# Reading an antibody interface on a carrier domain

The surface covered by this antibody Fv combined a hydrophobic patch with an acidic stretch. It took in the target's N-terminus and first helix, the end of a middle helix, and the last helix with its tail. The target was a carrier domain-containing protein from Micromonosporaceae. All structures and outcomes here were computed predictions, and none was tested by experiment.

Target sequence: MSDQVMALAVARVWREVLGMHHAGPHDGFFDLGGDSLVATKLVARLRKELGIQVSLLTIFENPTIAELVDELQVLDELESDAHA

Starting Fv: VH: EVKLHQSGAELVNPGASVKISCKAPGYGFTIRVAEWVKQRPGHGLEWIGEILAGSGVSNYNEKFKDKATFTADTSSNTAYMQLSSLTSDDSAVYYCAKGDIRYWGQGTTVTVSS VL: DIELTQSPSSMYASLGERVTITCKASQDISTLLNWFQQKPGKSPKTLIYHASKLADGVPSRFSGSGSGQDYSLIISSLEFEDMGIYYCLQRKSSPRTFGGGTKLELK

Modelled complex:
Amino acid sequence: MSDQVMALAVARVWREVLGMHHAGPHDGFFDLGGDSLVATKLVARLRKELGIQVSLLTIFENPTIAELVDELQVLDELESDAHA
Amino acid sequence: EVKLHQSGAELVNPGASVKISCKAPGYGFTIRVAEWVKQRPGHGLEWIGEILAGSGVSNYNEKFKDKATFTADTSSNTAYMQLSSLTSDDSAVYYCAKGDIRYWGQGTTVTVSS
Amino acid sequence: DIELTQSPSSMYASLGERVTITCKASQDISTLLNWFQQKPGKSPKTLIYHASKLADGVPSRFSGSGSGQDYSLIISSLEFEDMGIYYCLQRKSSPRTFGGGTKLELK
Repeated sequence: MSDQVMALAVARVWREVLGMHHAGPHDGFFDLGGDSLVATKLVARLRKELGIQVSLLTIFENPTIAELVDELQVLDELESDAHA
Repeated sequence: EVKLHQSGAELVNPGASVKISCKAPGYGFTIRVAEWVKQRPGHGLEWIGEILAGSGVSNYNEKFKDKATFTADTSSNTAYMQLSSLTSDDSAVYYCAKGDIRYWGQGTTVTVSS
Repeated sequence: DIELTQSPSSMYASLGERVTITCKASQDISTLLNWFQQKPGKSPKTLIYHASKLADGVPSRFSGSGSGQDYSLIISSLEFEDMGIYYCLQRKSSPRTFGGGTKLELK
């Protein structure tokens, strides 16, 4: 999927699970009050809406919207190859 | 070869709307992201945009933002494109695609009467 | 928008000939380029994706190469069924854009 669709989808889910109207692309998930329970909700929503095998480790290693979008694009390309 | 199945040809009056469907064949092939492409003689291939079916998030080519509207129904594994306010410039073959434009539908010919 | 320039716009070639078609992007597209074949009255068929990966069911005489702005589709030995129009597509940036096509005809 394009970077634009990925970024819009991730940002929407991110803000919804954190209960926020706004989050910048470089704001930290855990700095904004996210915890492991909220991260589990984020993973579940991203898996359902994106169709990508996201893990908790993905969130911990990529704790901003910008970092997460970049990593999800890598995973998206790999999953397209595997499930085509 | 897996192909997407599109709805049949349309002959429509100017100012009308048309809705084209795009369905993946069989169980196990999911339309996760559907993309739409226009082809006219002399204009080549034009990317219209894309929809993420699981969320409804869409991204439109600026040229088509006031022409095309995307929807999807994950329960039926079907994506849709509605074209509105049809003119003769909208007469074309329209394709759906998936997998970053790796898999194509057979095309839907839309003819707008003059 | 990223512009793709295909060369040549049309060509004649003989059976068994090696054919090379090029696609030049107006900026770096990081190998995010697909190649398609289209025959009259048919939908496009994917040949190559990600610049060099052969799509399922495509004969091994087709290959792709390139990086940055410069990409090539190669048919190692032309066969009769290879006649048609060839297109490239970039998927690096929105809007996704196609090349103008290369018509391949039998000499």

Residues were numbered sequentially along each chain, not by an antibody scheme, with VH and VL marking the binder's heavy and light chains. Each step was built on the baseline, the best design up to that point.

## CDR-H2 and the hydrophobic patch

Step 1 made the change VH p.Leu52Glu. This CDR-H2 leucine had rested against target Met1, Val5 and Leu50. The prediction was a large regression from the baseline, so leucine stayed. The variant had no reliable binding pose, but a carboxylate among nonpolar side chains probably made a poor replacement for a snugly fitting leucine.

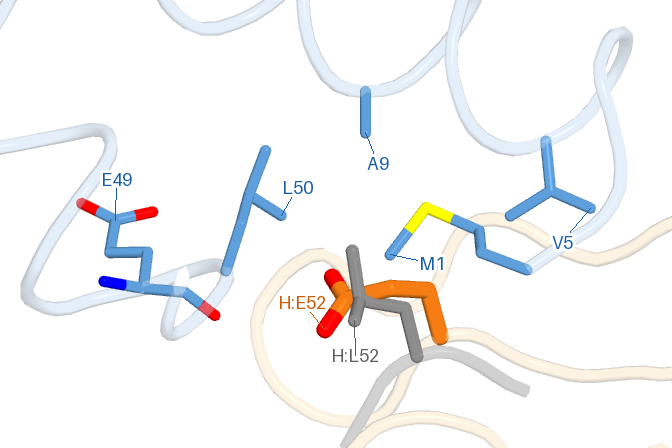
VH p.Leu52Glu, with the old side chain in gray, the new one in orange, and target residues including Met1, Val5 and Leu50 in blue. Dashes in these pictures mark polar contacts in a single prediction; the discussion ignores those that don't recur across predictions.

Step 2, VH p.Leu52Met, offered the same three target residues a flexible, unbranched hydrophobic side chain. Predicted binding went down sharply, and the change was dropped. The complex could not be modelled with confidence. Hydrophobicity alone seemed insufficient, which suggested that leucine's shape mattered.

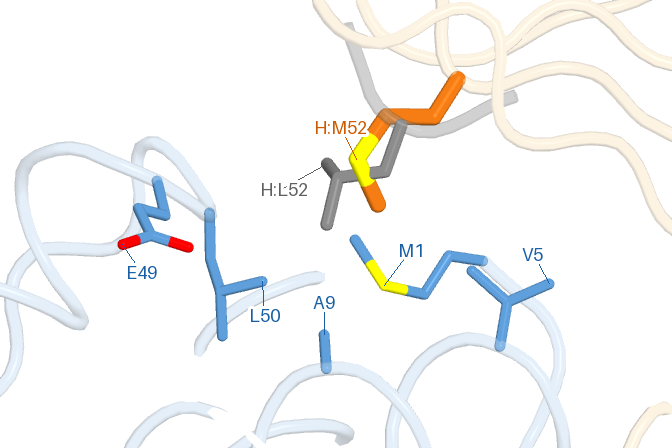
VH p.Leu52Met beside target Met1, Val5 and Leu50.

## Polar contacts with the target backbone

Step 3 was VH p.Arg32Asn in CDR-H1. The arginine had packed against target Leu50 and Gly51, hydrogen-bonded to the Leu50 backbone and formed a salt bridge with target Asp76. Modelled binding trailed far behind that of the baseline, which was retained. No dependable pose emerged. Short, neutral asparagine presumably could not span the two helices as arginine had.

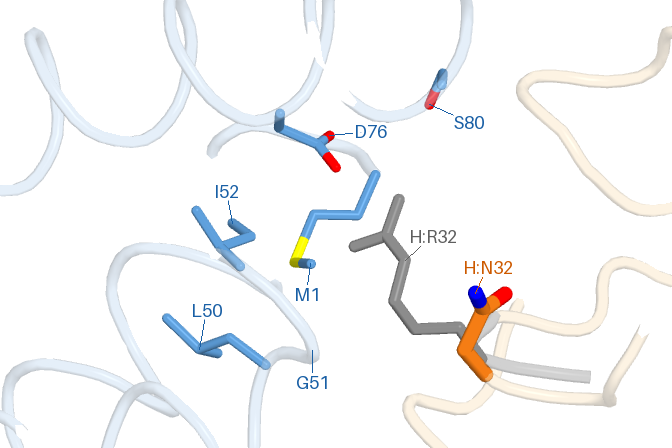
VH p.Arg32Asn laid onto the earlier pose, near target Leu50, Gly51 and Asp76.

Step 4, VH p.Glu50Leu, replaced a CDR-H2 glutamate that had hydrogen-bonded to the backbone and side chain of target Ser2 and lain against Ser2 and Val5. It produced much looser predicted binding than the baseline and was discarded. The variant's placement was uncertain, but a leucine side chain cannot form hydrogen bonds, so losing the hold on Ser2 was a likely cause.

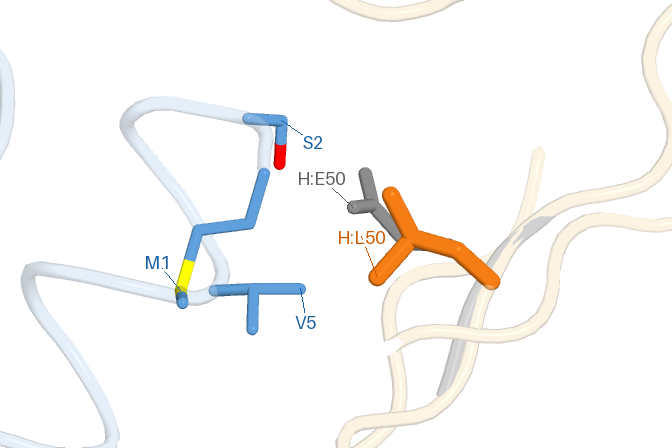
VH p.Glu50Leu laid onto the earlier pose, with target Met1, Ser2 and Val5.

## The two ends of the target chain

Step 5 was VH p.Tyr103Ile in CDR-H3, where tyrosine had leaned on the target's terminal Ala84. With it in place, computed binding was about the same, and the baseline stood. Isoleucine made no lasting target contact, suggesting that the tyrosine's contact had been worth little.

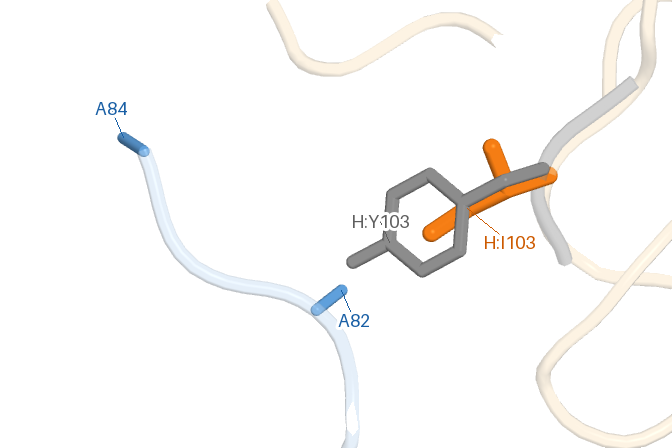
VH p.Tyr103Ile with target Ala82 and Ala84.

Step 6, VL p.Arg96His, altered a CDR-L3 arginine that had only grazed target Met1 and Ser2. Predicted affinity was similar to the baseline's, and the change was not kept. Histidine had no steady partner on the target. Elsewhere, VL Arg91 lost its salt bridge with target Glu77, while VH Asp100 no longer sat near the like charges of target Asp76 and Glu77. That loss and that relief may have offset each other.

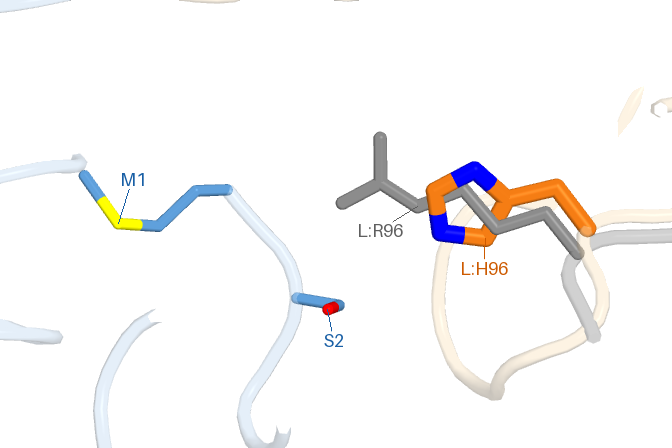
VL p.Arg96His with target Met1 and Ser2.

## The first and middle helices

Step 7 combined VH p.Val33Leu, VH p.Val57Glu and VL p.Ala51Ser. VH Val33 had touched target Met1, VH Val57 had covered target Val5, Leu8 and Ala9, and VL Ala51 had made no regular contact. The trio was predicted to be a large regression and was set aside, with no trustworthy pose to inspect. A charge against the first helix's nonpolar face was one plausible problem and crowding at Met1 another, but no single change could be blamed.

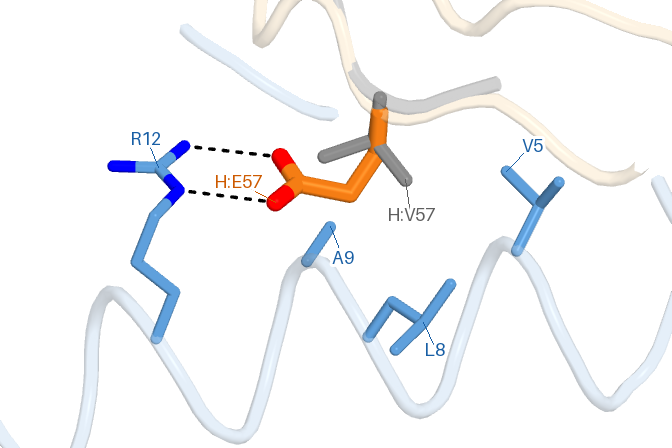
VH p.Val57Glu with target Val5, Leu8, Ala9 and Arg12.

Step 8, VH p.Leu52Phe, put an aromatic ring where leucine had met target Met1, Val5 and Leu50. Modelled binding fell steeply, leaving the baseline unchanged. The binding geometry was unresolved. The ring was perhaps too bulky, in keeping with a site that selected for shape.

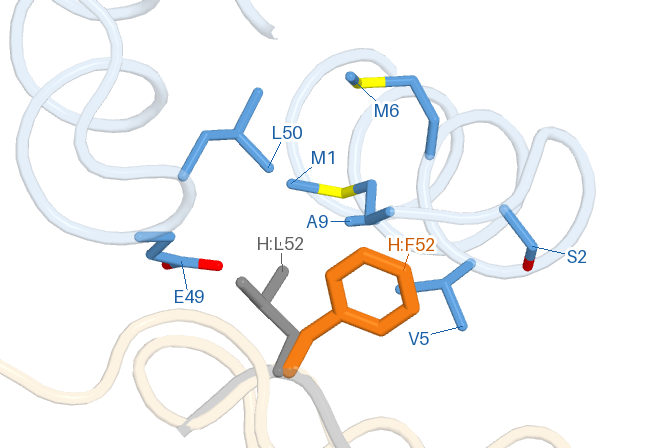
VH p.Leu52Phe laid onto the earlier pose, among target Met1, Val5, Met6 and Leu50.

Step 9, VH p.Arg32Ile, substituted a branched hydrocarbon for the arginine that linked target Leu50, Gly51 and Asp76. Predicted binding lagged far behind the baseline's, so arginine remained. No convincing pose was found. Isoleucine, like asparagine, lacked arginine's reach and positive charge, which probably accounted for both results.

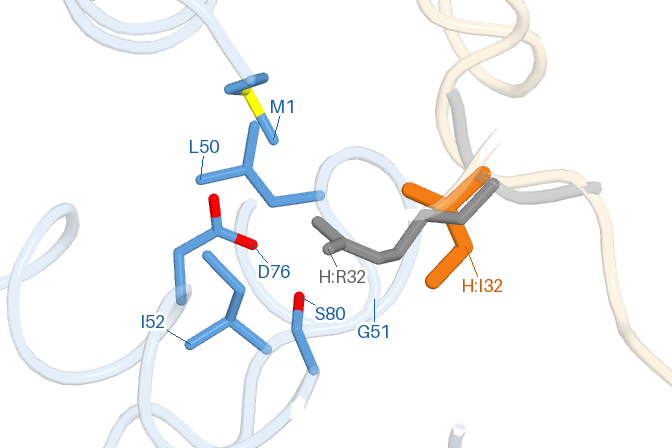
VH p.Arg32Ile laid onto the earlier pose, near target Leu50, Gly51 and Asp76.

## The acidic helix and its neighbours

Step 10 was VH p.Asp100Asn in CDR-H3. The aspartate had hydrogen-bonded to the backbone of target Met1 and lain close to target Asp76 and Glu77. The change produced much tighter predicted binding, and this variant became the baseline.

Asparagine kept the bond to Met1 and added one to Asp76. Elsewhere, VL Tyr49 gained packing and a hydrogen bond with target Asp81, while the VH Ser55 backbone lost its bond to target Arg12. The likely explanation was that a neutral amide of nearly the same size had turned charge repulsion into a favorable polar contact.

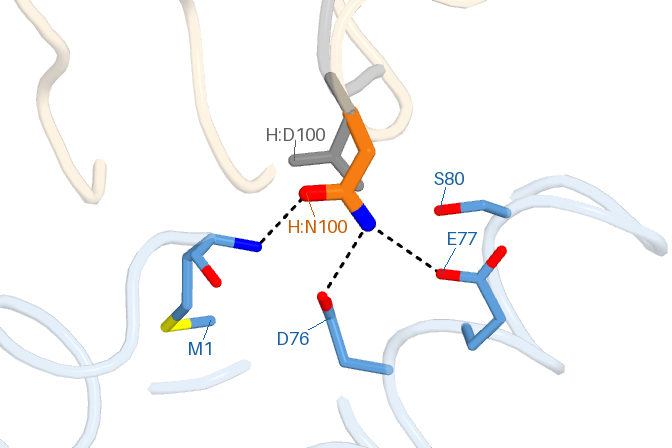
VH p.Asp100Asn with target Met1, Asp76, Glu77 and Ser80.

Step 11, VH p.Arg32Asp, reversed the charge of the residue that still engaged the target's Leu50 backbone, Gly51 and Asp76. With it in place, binding was expected to be far weaker than for the baseline, and it was rejected. The variant could not be placed reliably. Aspartate shared the shortcomings of the other replacements and may also have repelled Asp76.

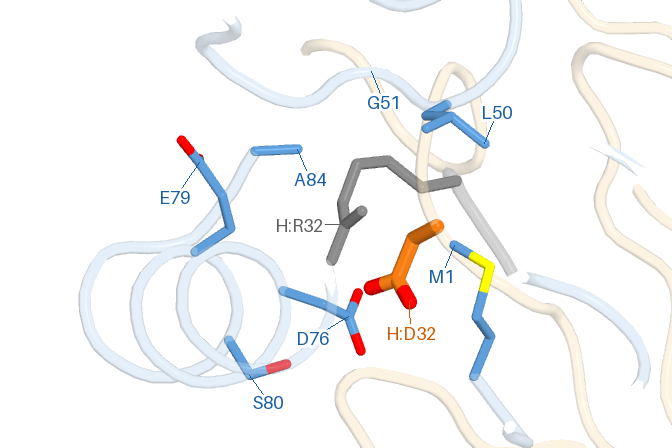
VH p.Arg32Asp laid onto the earlier pose, near target Leu50, Asp76 and Glu79.

Step 12 was VH p.Leu52Pro, at a leucine that now touched target Glu49 as well as Met1, Val5 and Leu50. Computed affinity was much lower, and the baseline held. Proline reached Met1 and Val5 but neither Glu49 nor Leu50. VH Val57 also came away from target Val5 and Leu8, and VH Asn59 from target Gln4.

There were gains too: VH Arg32 packed against target Leu50, and VH Ser55 and VL Arg96 bonded to the target backbone at Glu49 and Met1, respectively. These apparently could not repay the lost packing. All four replacements thus pointed to a need for leucine's particular size and shape.

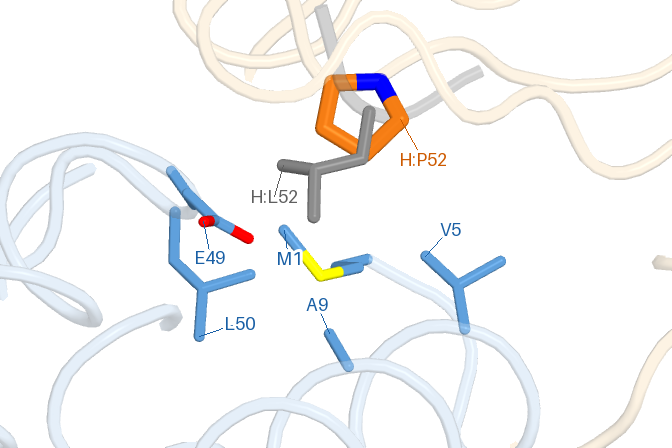
VH p.Leu52Pro with target Met1, Val5, Glu49 and Leu50.

## CDR-H1 and the tail

Step 13, VH p.Phe29Trp, enlarged an aromatic residue that only brushed target His83 in the baseline. The prediction was an improvement, and the change was carried forward. Tryptophan packed against His83, probably because its broader ring system reached the tail more easily. VH Arg32 also regained its packing with target Leu50, while VH Arg102 lost a hydrogen bond to the backbone of target Ser80.

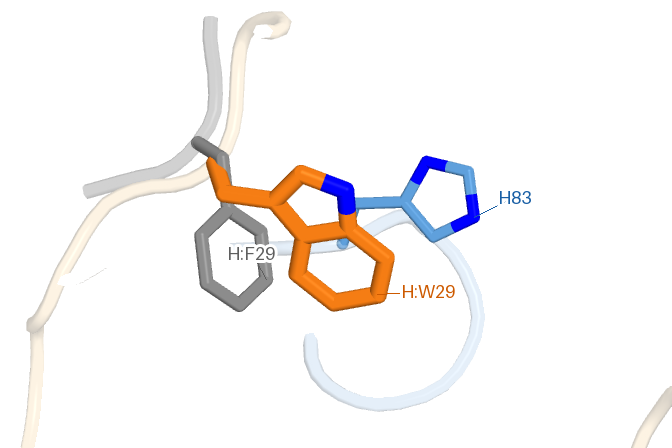
VH p.Phe29Trp with target His83.

## The light chain and the acidic helix

Step 14 was VL p.Tyr49Arg, at a framework tyrosine that had packed against and hydrogen-bonded to target Asp81. Predicted binding went down, so tyrosine stayed. Arginine kept the packing and formed salt bridges with target Glu77 and Asp81. VH Asn100 also gained a hydrogen bond to target Ser80, and VH Arg102 bonded to the backbones of Ser80 and Asp81. These contacts did not explain the decline.

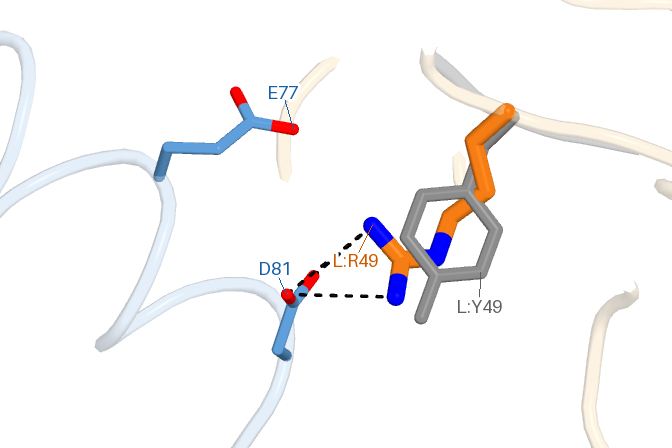
VL p.Tyr49Arg with target Glu77 and Asp81.

Step 15, VL p.Arg91His, replaced the CDR-L3 arginine that had formed a salt bridge with target Glu77. Modelled binding fell far short of the baseline's, and the variant was not adopted. Histidine made no persistent target contact, and VH Asn100 lost its bond to target Asp76. Because histidine is shorter and mostly uncharged, the probable cost was leaving Glu77 without a positive partner.

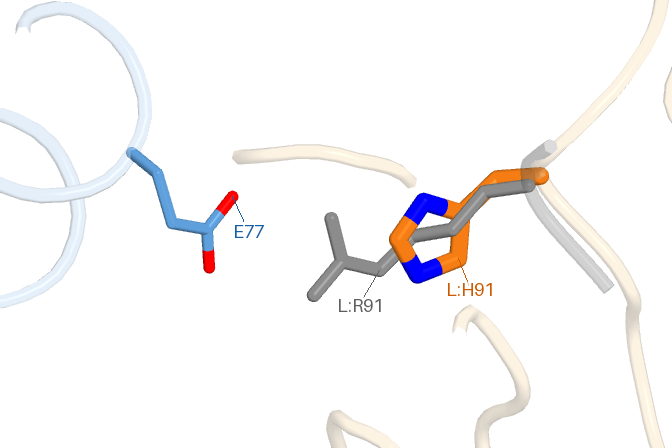
VL p.Arg91His with target Glu77.

Step 16 combined VH p.Tyr103Ile, VL p.Leu32Lys and VL p.Arg91His. VH Tyr103 had lightly touched target Ser80, VL Leu32 in CDR-L1 had made no stable contact, and VL Arg91 had paired with target Glu77. Together the changes produced tighter predicted binding than the baseline, and all three were kept.

VL Lys32 formed a salt bridge with Glu77, while neither VH Ile103 nor VL His91 held a steady contact. VH Arg32 gained packing with target Glu79 and a hydrogen bond to target Ser80, whose backbone bonded again to VH Arg102. VH Asn100 lost its bonds to target Met1 and Asp76, and VH Asn59 left target Gln4. Lysine may have taken over the missing arginine's role, which would reconcile this result with step 15. It was never tried alone, however, so the gain belonged to the combination.

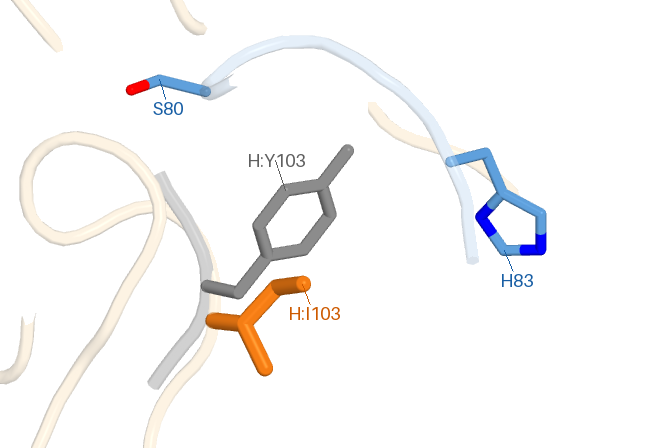
VH p.Tyr103Ile with target Ser80 and His83.

## The whole interface

The best design came from step 16 and was predicted to bind far better than the start, with a confidently modelled interface. It carried VH p.Phe29Trp, p.Asp100Asn and p.Tyr103Ile, together with VL p.Leu32Lys and p.Arg91His.

Final Fv: VH: EVKLHQSGAELVNPGASVKISCKAPGYGWTIRVAEWVKQRPGHGLEWIGEILAGSGVSNYNEKFKDKATFTADTSSNTAYMQLSSLTSDDSAVYYCAKGNIRIWGQGTTVTVSS VL: DIELTQSPSSMYASLGERVTITCKASQDISTKLNWFQQKPGKSPKTLIYHASKLADGVPSRFSGSGSGQDYSLIISSLEFEDMGIYYCLQHKSSPRTFGGGTKLELK

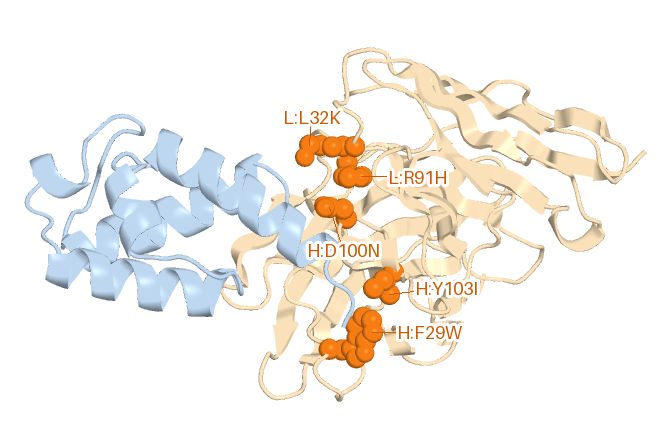
The final complex, with the target in pale blue, the binder in pale orange and the side chains that differ from the start as orange spheres.

On the hydrophobic patch, the predictions favored keeping VH Leu52 against target Met1, Val5 and Leu50, flanked by VH Val33 and Val57, although those valines were never probed separately. They also favored two polar anchors: VH Glu50, hydrogen-bonded to target Ser2, and the long, positive VH Arg32, reaching from target Leu50 to Asp76. At the tail, they preferred the large ring of VH Trp29 against target His83.

Along the acidic helix, the predictions favored a neutral amide at VH 100, tyrosine at VL 49 against target Asp81, and a positive partner for target Glu77, supplied by VL Arg91 at the start and VL Lys32 at the end. VH 103 and VL 96 tolerated the replacements tried. The predictions argued against reshaping VH Leu52, removing either polar anchor, facing the acidic helix with a carboxylate, or assuming that extra positive charge there would always help.